The binder covered a patch of strands and loops, with one short helical turn, on a bacterial ATP-dependent zinc protease. Arginines and lysines were scattered across this surface among exposed aromatic and aliphatic side chains. All structures and binding outcomes described here were computed, not measured.

Target sequence: MALKSPKSSAATKANRAAADSAARPPRKKKKKIIGWREWVRLPDLGIQRIKAKIDTGARTSALHAHKVAPFTKDSAAYVRFTVHPIQRQRKPEIVCVALVIDERVITHSGGRSEHRYVIRTTMKLGKSRWPVELTLTNRDQMGFRMLIGRQALRRRYLVDPGRSFVVRKKKAKKRRRRAQ

Starting minibinder, 93 residues: QDFYYYRRLFIRILYRAGKENEDDEDYEGENYEADDEEDSYYYAESILRNIIAEAELDGISLDEAFYRYFERNGLERYYEEYLRLRRRAEELQ

Structure prediction before any mutation:
């Protein structure tokens, strides 16, 4: 008696299979193509443009930040940090505040420990925007302030390693905006 | 509450400053999609929240926090406009 699951489970599976066959599923959404690097927007942080590298070797995205300082307000954990979104330039310098959703201690080879904060914020790429998690790191290597990991791209994009800045380009945009 | 009454005026200054600061020379010359009007106001609102948070965390006036923002981003000319707006807003209360 312990396992009526073959009957109940098999009957349930058969009913679902029949329903699925009778109801044609909608077509799968077509994944958009992105380049191995893209311009990204982080509207909740007040960052209008930041160059990001796609890093499929990492699960979680990362943002290079400094002057990272946690604080509490209204019983919620926050972090204040500073971002320089343009490589090798002191300006703009953007002071950001975000909710902390996770806090991790990372131990490196050689025994040194690093304290990292994870934030949740909105990422916009082209016309699409969705919530992502960003680990704040003090490491800025290889000319990028931001890395986009698999978690942010999953089920949304295919990455073309031979292309850059694929997502919507605006040709000759500067001259039309000068009237403003 | 008075601050919230003038919030839209401060957002408008930050919106205009952000639009004037959109120069391709600052972004390595790569093509990019320009923000629409709704997105630009969203960024300005986020910037305002960061300015307010800085003022609270550092125990400085809102004027000083706005000054820091404009100076950090090469937008110093907007500080005098901010001051004029803030003073007029106080007079209309």
């Amino acid at each position: 008696m312990a396992l009526k699951s073959p009957k109940s489970s098999a009957a349930t599976k058969a009913n679902r299979a029949a329903a699925d066959s009778a109801a044609r599923p909608p077509r799968k959404k077509k994944k958009k193509i992105i380049g191995w690097r893209e311009w990204v927007r982080l509207p909740d942080l007040g960052i209008q443009r930041i160059k990001a590298k796609i890093d499929t070797g990492a699960r979680t995205s990362a943002l290079h930040a400094h002057k990272v300082a946690p604080f509490t307000k209204d019983s919620a954990a926050y972090v204040r940090f500073t971002v320089h979104p343009i490589q090798r330039q002191r300006k703009p310098e953007i002071v950001c505040v975000a909710l902390v959703i996770d806090e991790r201690v990372i131990t490196h080879s050689g025994g040194r420990s690093e304290h990292r904060y994870v934030i949740r914020t909105t990422m916009k790429l082209g016309k699409s925007r969705w919530p992502v998690e960003l680990t704040l790191t003090n490491r800025d290597q290889m000319g990028f302030r931001m890395l986009i990991g698999r978690q942010a791209l999953r089920r949304r994009y295919l990455v073309d390693p031979g292309r850059s800045f694929v997502v919507r380009k605006k040709k000759a945009k500067k001259r039309r905006r000068r009237a403003q | 509450q008075d601050f919230y009454y003038y919030r839209r005026l401060f957002i408008r200054i930050l919106y205009r400053a952000g639009k004037e600061n959109e120069d391709d020379e600052d972004y390595e010359g790569e093509n990019y999609e320009a923000d629409d009007e709704e997105d630009s106001y969203y960024y300005a609102e986020s910037i305002l929240r960061n300015i307010i948070a800085e003022a609270e965390l550092d125990g400085i006036s809102l004027d000083e926090a706005f000054y820091r923002y404009f100076e950090r981003n090469g937008l110093e000319r907007y500080y005098e406009e901010y001051l004029r707006l803030r003073r007029r807003a106080e007079e209309l209360q």

The binder met this surface mainly through helix 2 and the long loop before it. Each step made one or two swaps in the parent, meaning the best binder so far.

The first step paired G18A in helix 1 with L57M in helix 2, and predicted affinity fell. Gly18 had only grazed the target's Gln48, while Leu57 had rested against its Phe71 and Arg80. The variant could not be placed reliably, and neither swap could be blamed alone.

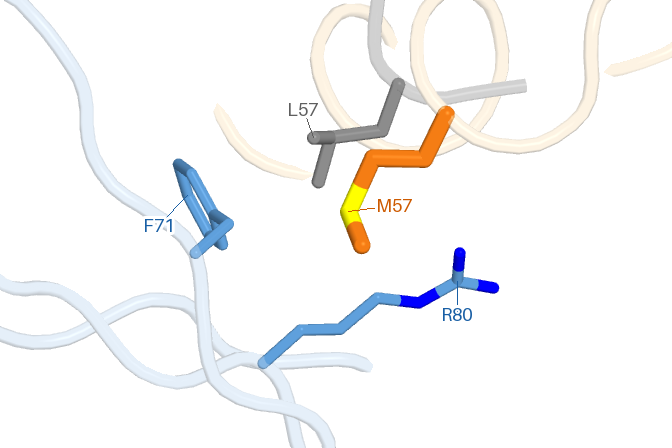
L57M beside target Phe71 and Arg80, with the old side chain in gray, the new one in orange and target residues in blue. Dashes in these pictures mark polar contacts in a single prediction; the text counts only contacts that most of the models share.

R72Q, in helix 3, was predicted to be deleterious. Arg72 had lain against the target's Glu93 and Val95. No dependable pose emerged with glutamine, but a long, positive side chain plausibly suited that acidic neighbor better than a shorter, neutral one.

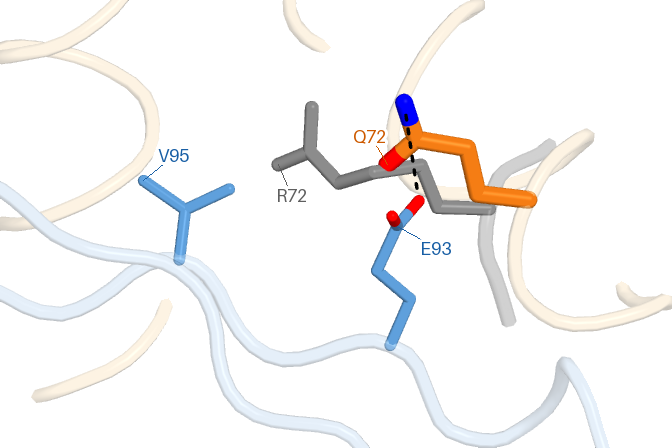
R72Q with target Glu93 and Val95.

With N50F in helix 2, predicted affinity dropped steeply. Asn50 had hydrogen-bonded to the target backbone at Leu45 and Val95. A phenyl ring cannot make those bonds and needs more room, which may explain why the modelled complex became uncertain.

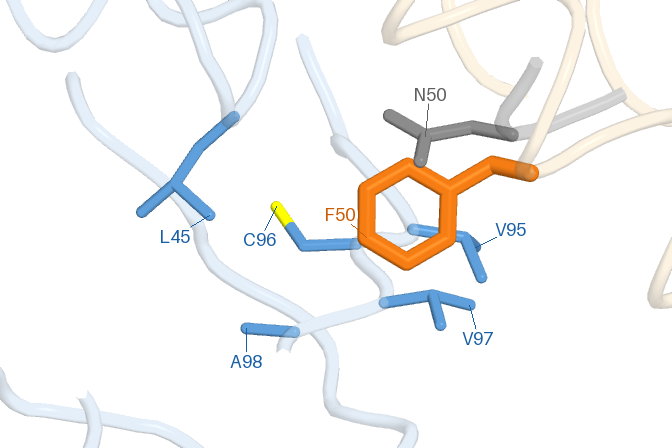
N50F laid onto the parent's pose, near target Leu45, Val95 and Val97.

The loop swap N31D was predicted to be neutral, so the parent stayed. Asn31 had brushed the target's Lys170 and Lys171, and aspartate merely brushed its Lys169, probably too loosely for the charge to matter. Elsewhere, binder Glu76 lost its salt bridge to target Lys91.

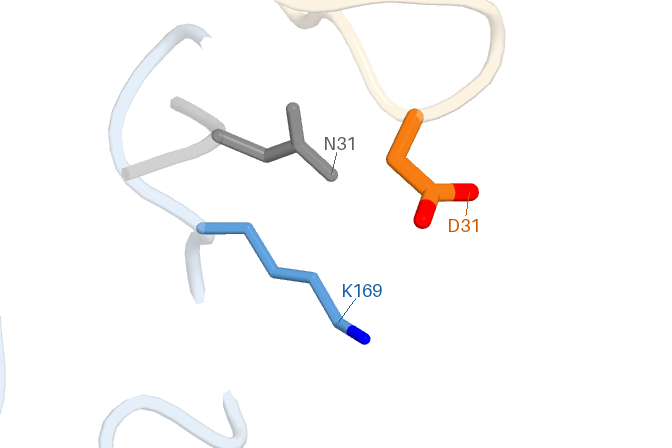
N31D near target Lys169, with the parent laid onto the new pose.

D35E, further along the loop, left predicted affinity about level and was not kept. Asp35 had formed a salt bridge with target Arg41. The longer glutamate preserved it, leaned on that arginine and also reached target Lys124, but the extra charge pairing brought no evident benefit.

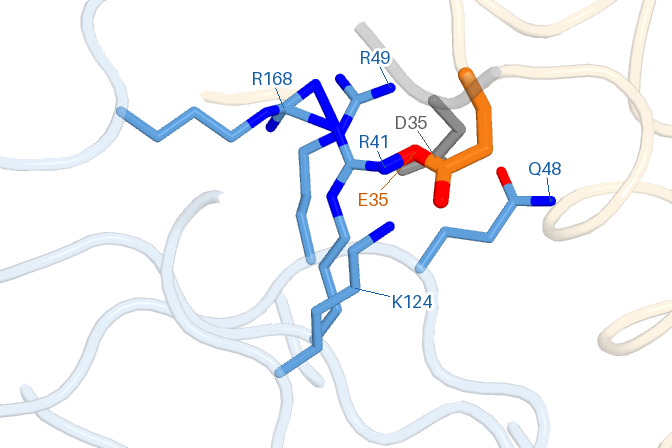
D35E among target residues including Arg41 and Lys124.

Combining Y32F in the loop with D39R in helix 2 was predicted to be strongly deleterious. Tyr32 had sat against the target's Trp39 and Arg49, and Asp39 had paired with its Lys124 and Arg129. Repulsion between the new arginine and those basic partners was a likely cause, though without a trustworthy pose or separate swaps, the missing tyrosine hydroxyl could not be ruled out.

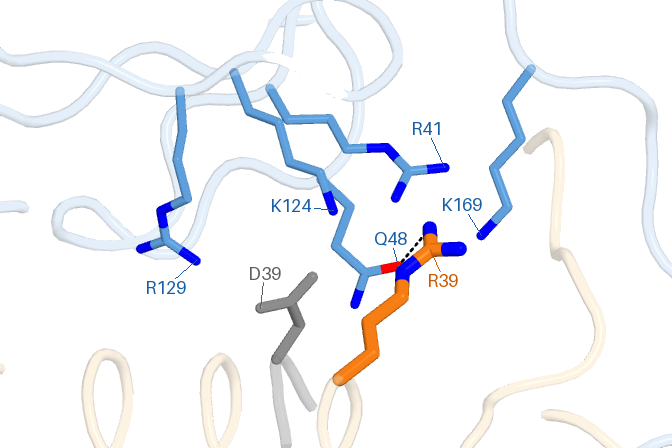
D39R with target Lys124, Arg129 and their neighbors.

Next came E25L in the loop and Y42E in helix 2, and predicted affinity rose. Glu25 had lacked a steady partner, whereas leucine nestled against the target's Ile86, Lys91 and Pro92. Tyr42 had touched target Pro43 and hydrogen-bonded to target Asp44. Glutamate kept the proline contact and formed a salt bridge with target Arg129, which binder Asp39 released. The new nonpolar packing, the new charge pair or both could have helped, and both swaps were carried forward.

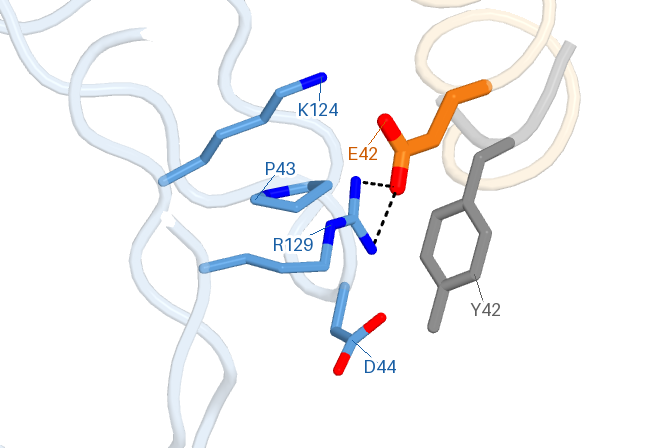
Y42E with target Pro43, Asp44, Lys124 and Arg129.

On this new parent, D35S raised predicted affinity sharply and was kept. Asp35 had been making salt bridges to the target's Arg41 and Arg49 and a hydrogen bond to its Gln48. Serine hydrogen-bonded to each of them. Meanwhile, binder Glu28 gained contact with target Ile86, and binder Asp36 and Glu38 engaged target Lys169. Since a longer acid had made no difference earlier, a small hydroxyl group perhaps satisfied this polar site while letting the surrounding chain settle better.

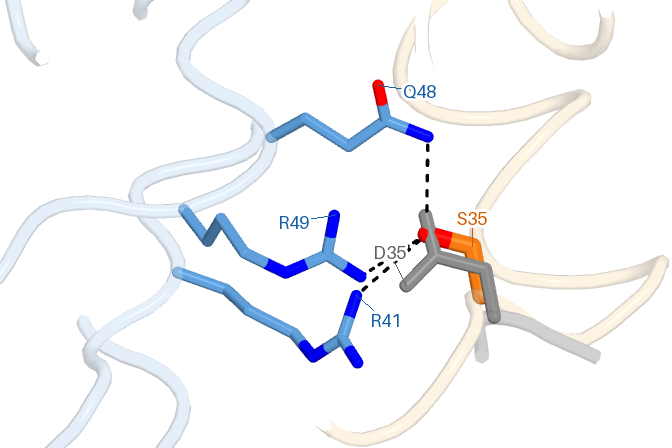
D35S with target Arg41, Gln48 and Arg49.

A large fall in predicted affinity followed E54R in helix 2. Glu54 had sat just within reach of the target's Arg80 and Val95. Arginine leaned on the valine, but presumably brought an unwelcome positive charge near Arg80. Farther away, binder Glu33 lost hydrogen bonds to the target backbone at Lys169 and Lys170, and binder Ser35 lost its bond to target Gln48.

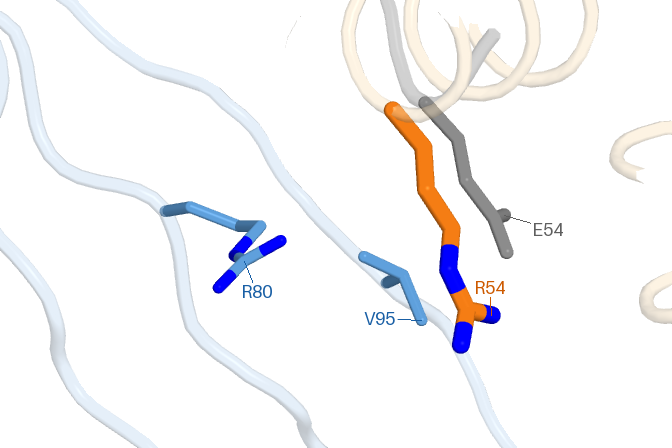
E54R beside target Arg80 and Val95.

D26E in the loop and E38D in helix 2 were together predicted to be highly deleterious. Position 26 kept its backbone hydrogen bond to target Gln89, but the shorter Asp38 gave up the salt bridge to target Lys169. Binder Leu25 also lost target Lys91, and binder Glu28 lost contacts with target Ile86 and Gln87. Both swaps preserved charge, so side-chain length apparently mattered at one or both sites.

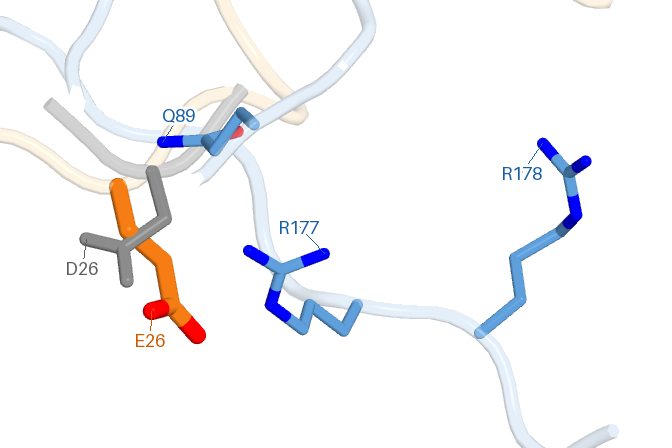
D26E with target Gln89, Arg177 and Arg178.

Predicted affinity hardly moved with R16D in helix 1 plus L57I in helix 2, and the pair was set aside. Position 16 had no consistent target contact either way. Isoleucine kept leucine's contact with target Phe71 but not with target Arg80, which gained a salt bridge to binder Glu54.

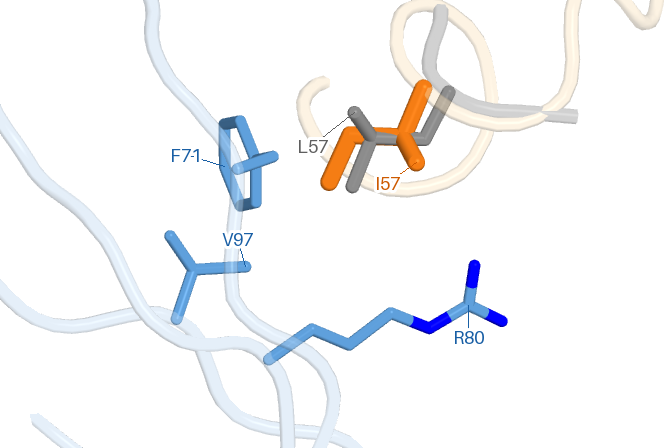
L57I near target Phe71, Arg80 and Val97.

L57I was then combined with E54N, a step predicted to be beneficial. Where Glu54 had made only glancing contact, asparagine hydrogen-bonded to target Arg80 and to the backbone of target Val95, also resting against that valine. Ile57 touched the target's Phe71 and Arg80, as leucine had, while binder Asn50 and Arg72 gave up their contacts with the valine. The previous step pointed toward asparagine as the useful change, but it was never tested alone. Both swaps entered the parent.

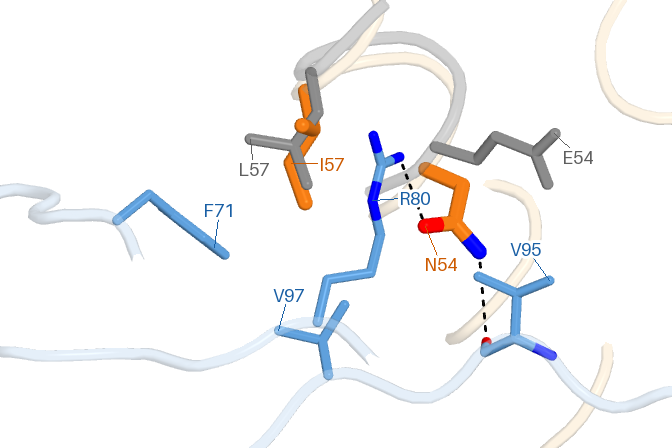
E54N and L57I with target Phe71, Arg80, Val95 and Val97.

G74D, in the loop after helix 3, lowered predicted affinity. Glycine had scarcely reached target Lys91, and aspartate formed a salt bridge with it. However, binder Asp36 and Glu38 lost contacts with target Lys169. The loop may have needed glycine's backbone freedom more than it needed another charge pair.

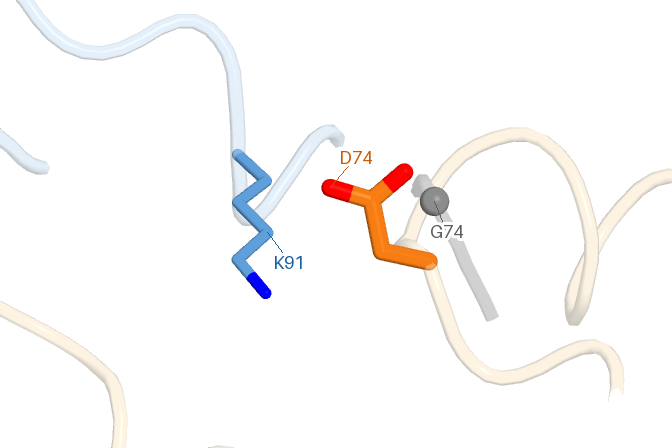
G74D next to target Lys91.

Predicted affinity fell when E42L was paired with the reversion I57L, both in helix 2. Glu42 had bridged to the target's Lys124 and Arg129, whereas Leu42 only skimmed its Pro43 and Arg129. Leu57 retained the same partners as isoleucine. The binder also shifted, and its Leu25 and Asp26 lost contacts with the target loop spanning Gln89 to Pro92. Losing the acid seemed the likelier cause, though the swaps were not separated.

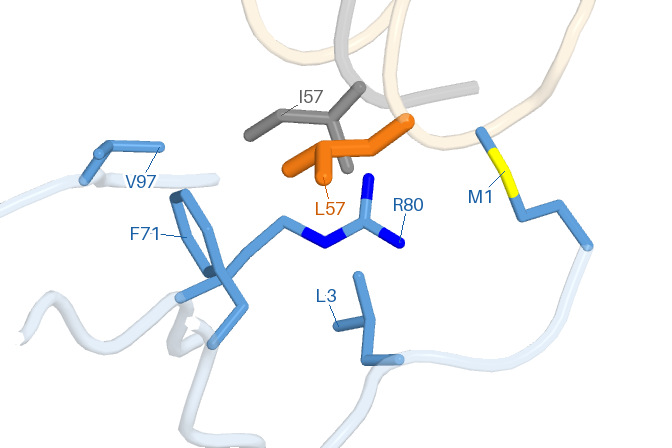
I57L with target residues including Phe71, Arg80 and Val97.

N31D, retried on the current parent, was predicted to be neutral and was not adopted. Both asparagine and aspartate hydrogen-bonded to target Trp39 through their backbone, consistent with the side chain mattering little. Binder Leu25 lost its contact with target Lys91 at no clear cost.

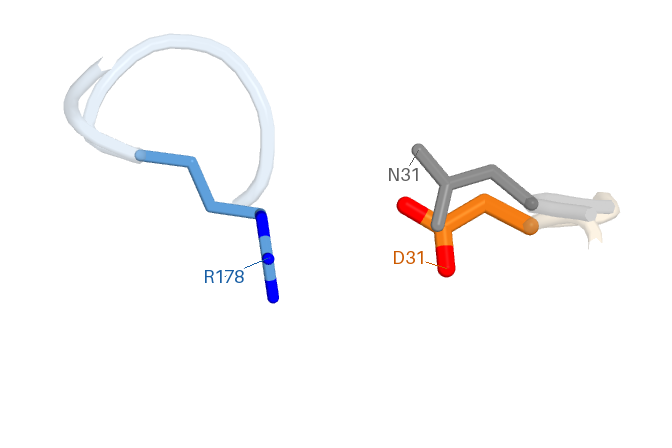
N31D with target Arg178.

The best design overall carried E25L, D35S, Y42E, E54N and L57I. Its interface was confidently modelled, and its predicted affinity was far above that of the starting binder.

Final sequence: QDFYYYRRLFIRILYRAGKENEDDLDYEGENYEASDEEDSYEYAESILRNIIANAEIDGISLDEAFYRYFERNGLERYYEEYLRLRRRAEELQ

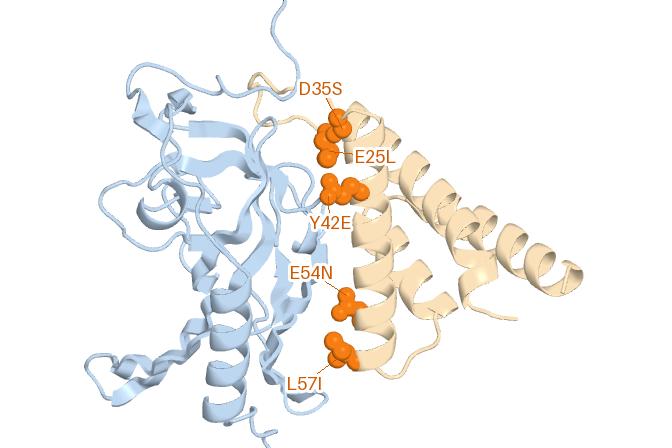
The whole final complex, with the target in pale blue, the binder in pale orange and side chains that differ from the start as orange spheres.

Taken together, the predictions favored acids placed within reach of the target's basic residues. Binder Asp39 and Glu42 faced the target cluster of Arg41, Lys124 and Arg129, while binder Asp36 and Glu38 held target Lys169. More charge was not always better, since the clearest single gain came from a small, neutral serine at binder position 35, among the target's Arg41, Gln48 and Arg49.

The favored binder also had a leucine at 25 against target Ile86 and Pro92, tyrosines at 27 and 32 against target Trp39 and Arg49, and a branched aliphatic residue at 57 against target Phe71. Its asparagines at 50 and 54 bonded to exposed target backbone, and its Arg72 paired with target Glu93. Several of these preferences rested on paired swaps or on contacts alone.

The predictions argued against a bulky ring at binder position 50, arginine at 54, glutamine at 72 and aspartate in place of Gly74. Less certainly, they disfavored reversing the charge at 39, removing it at 42 or shortening the acid at 38.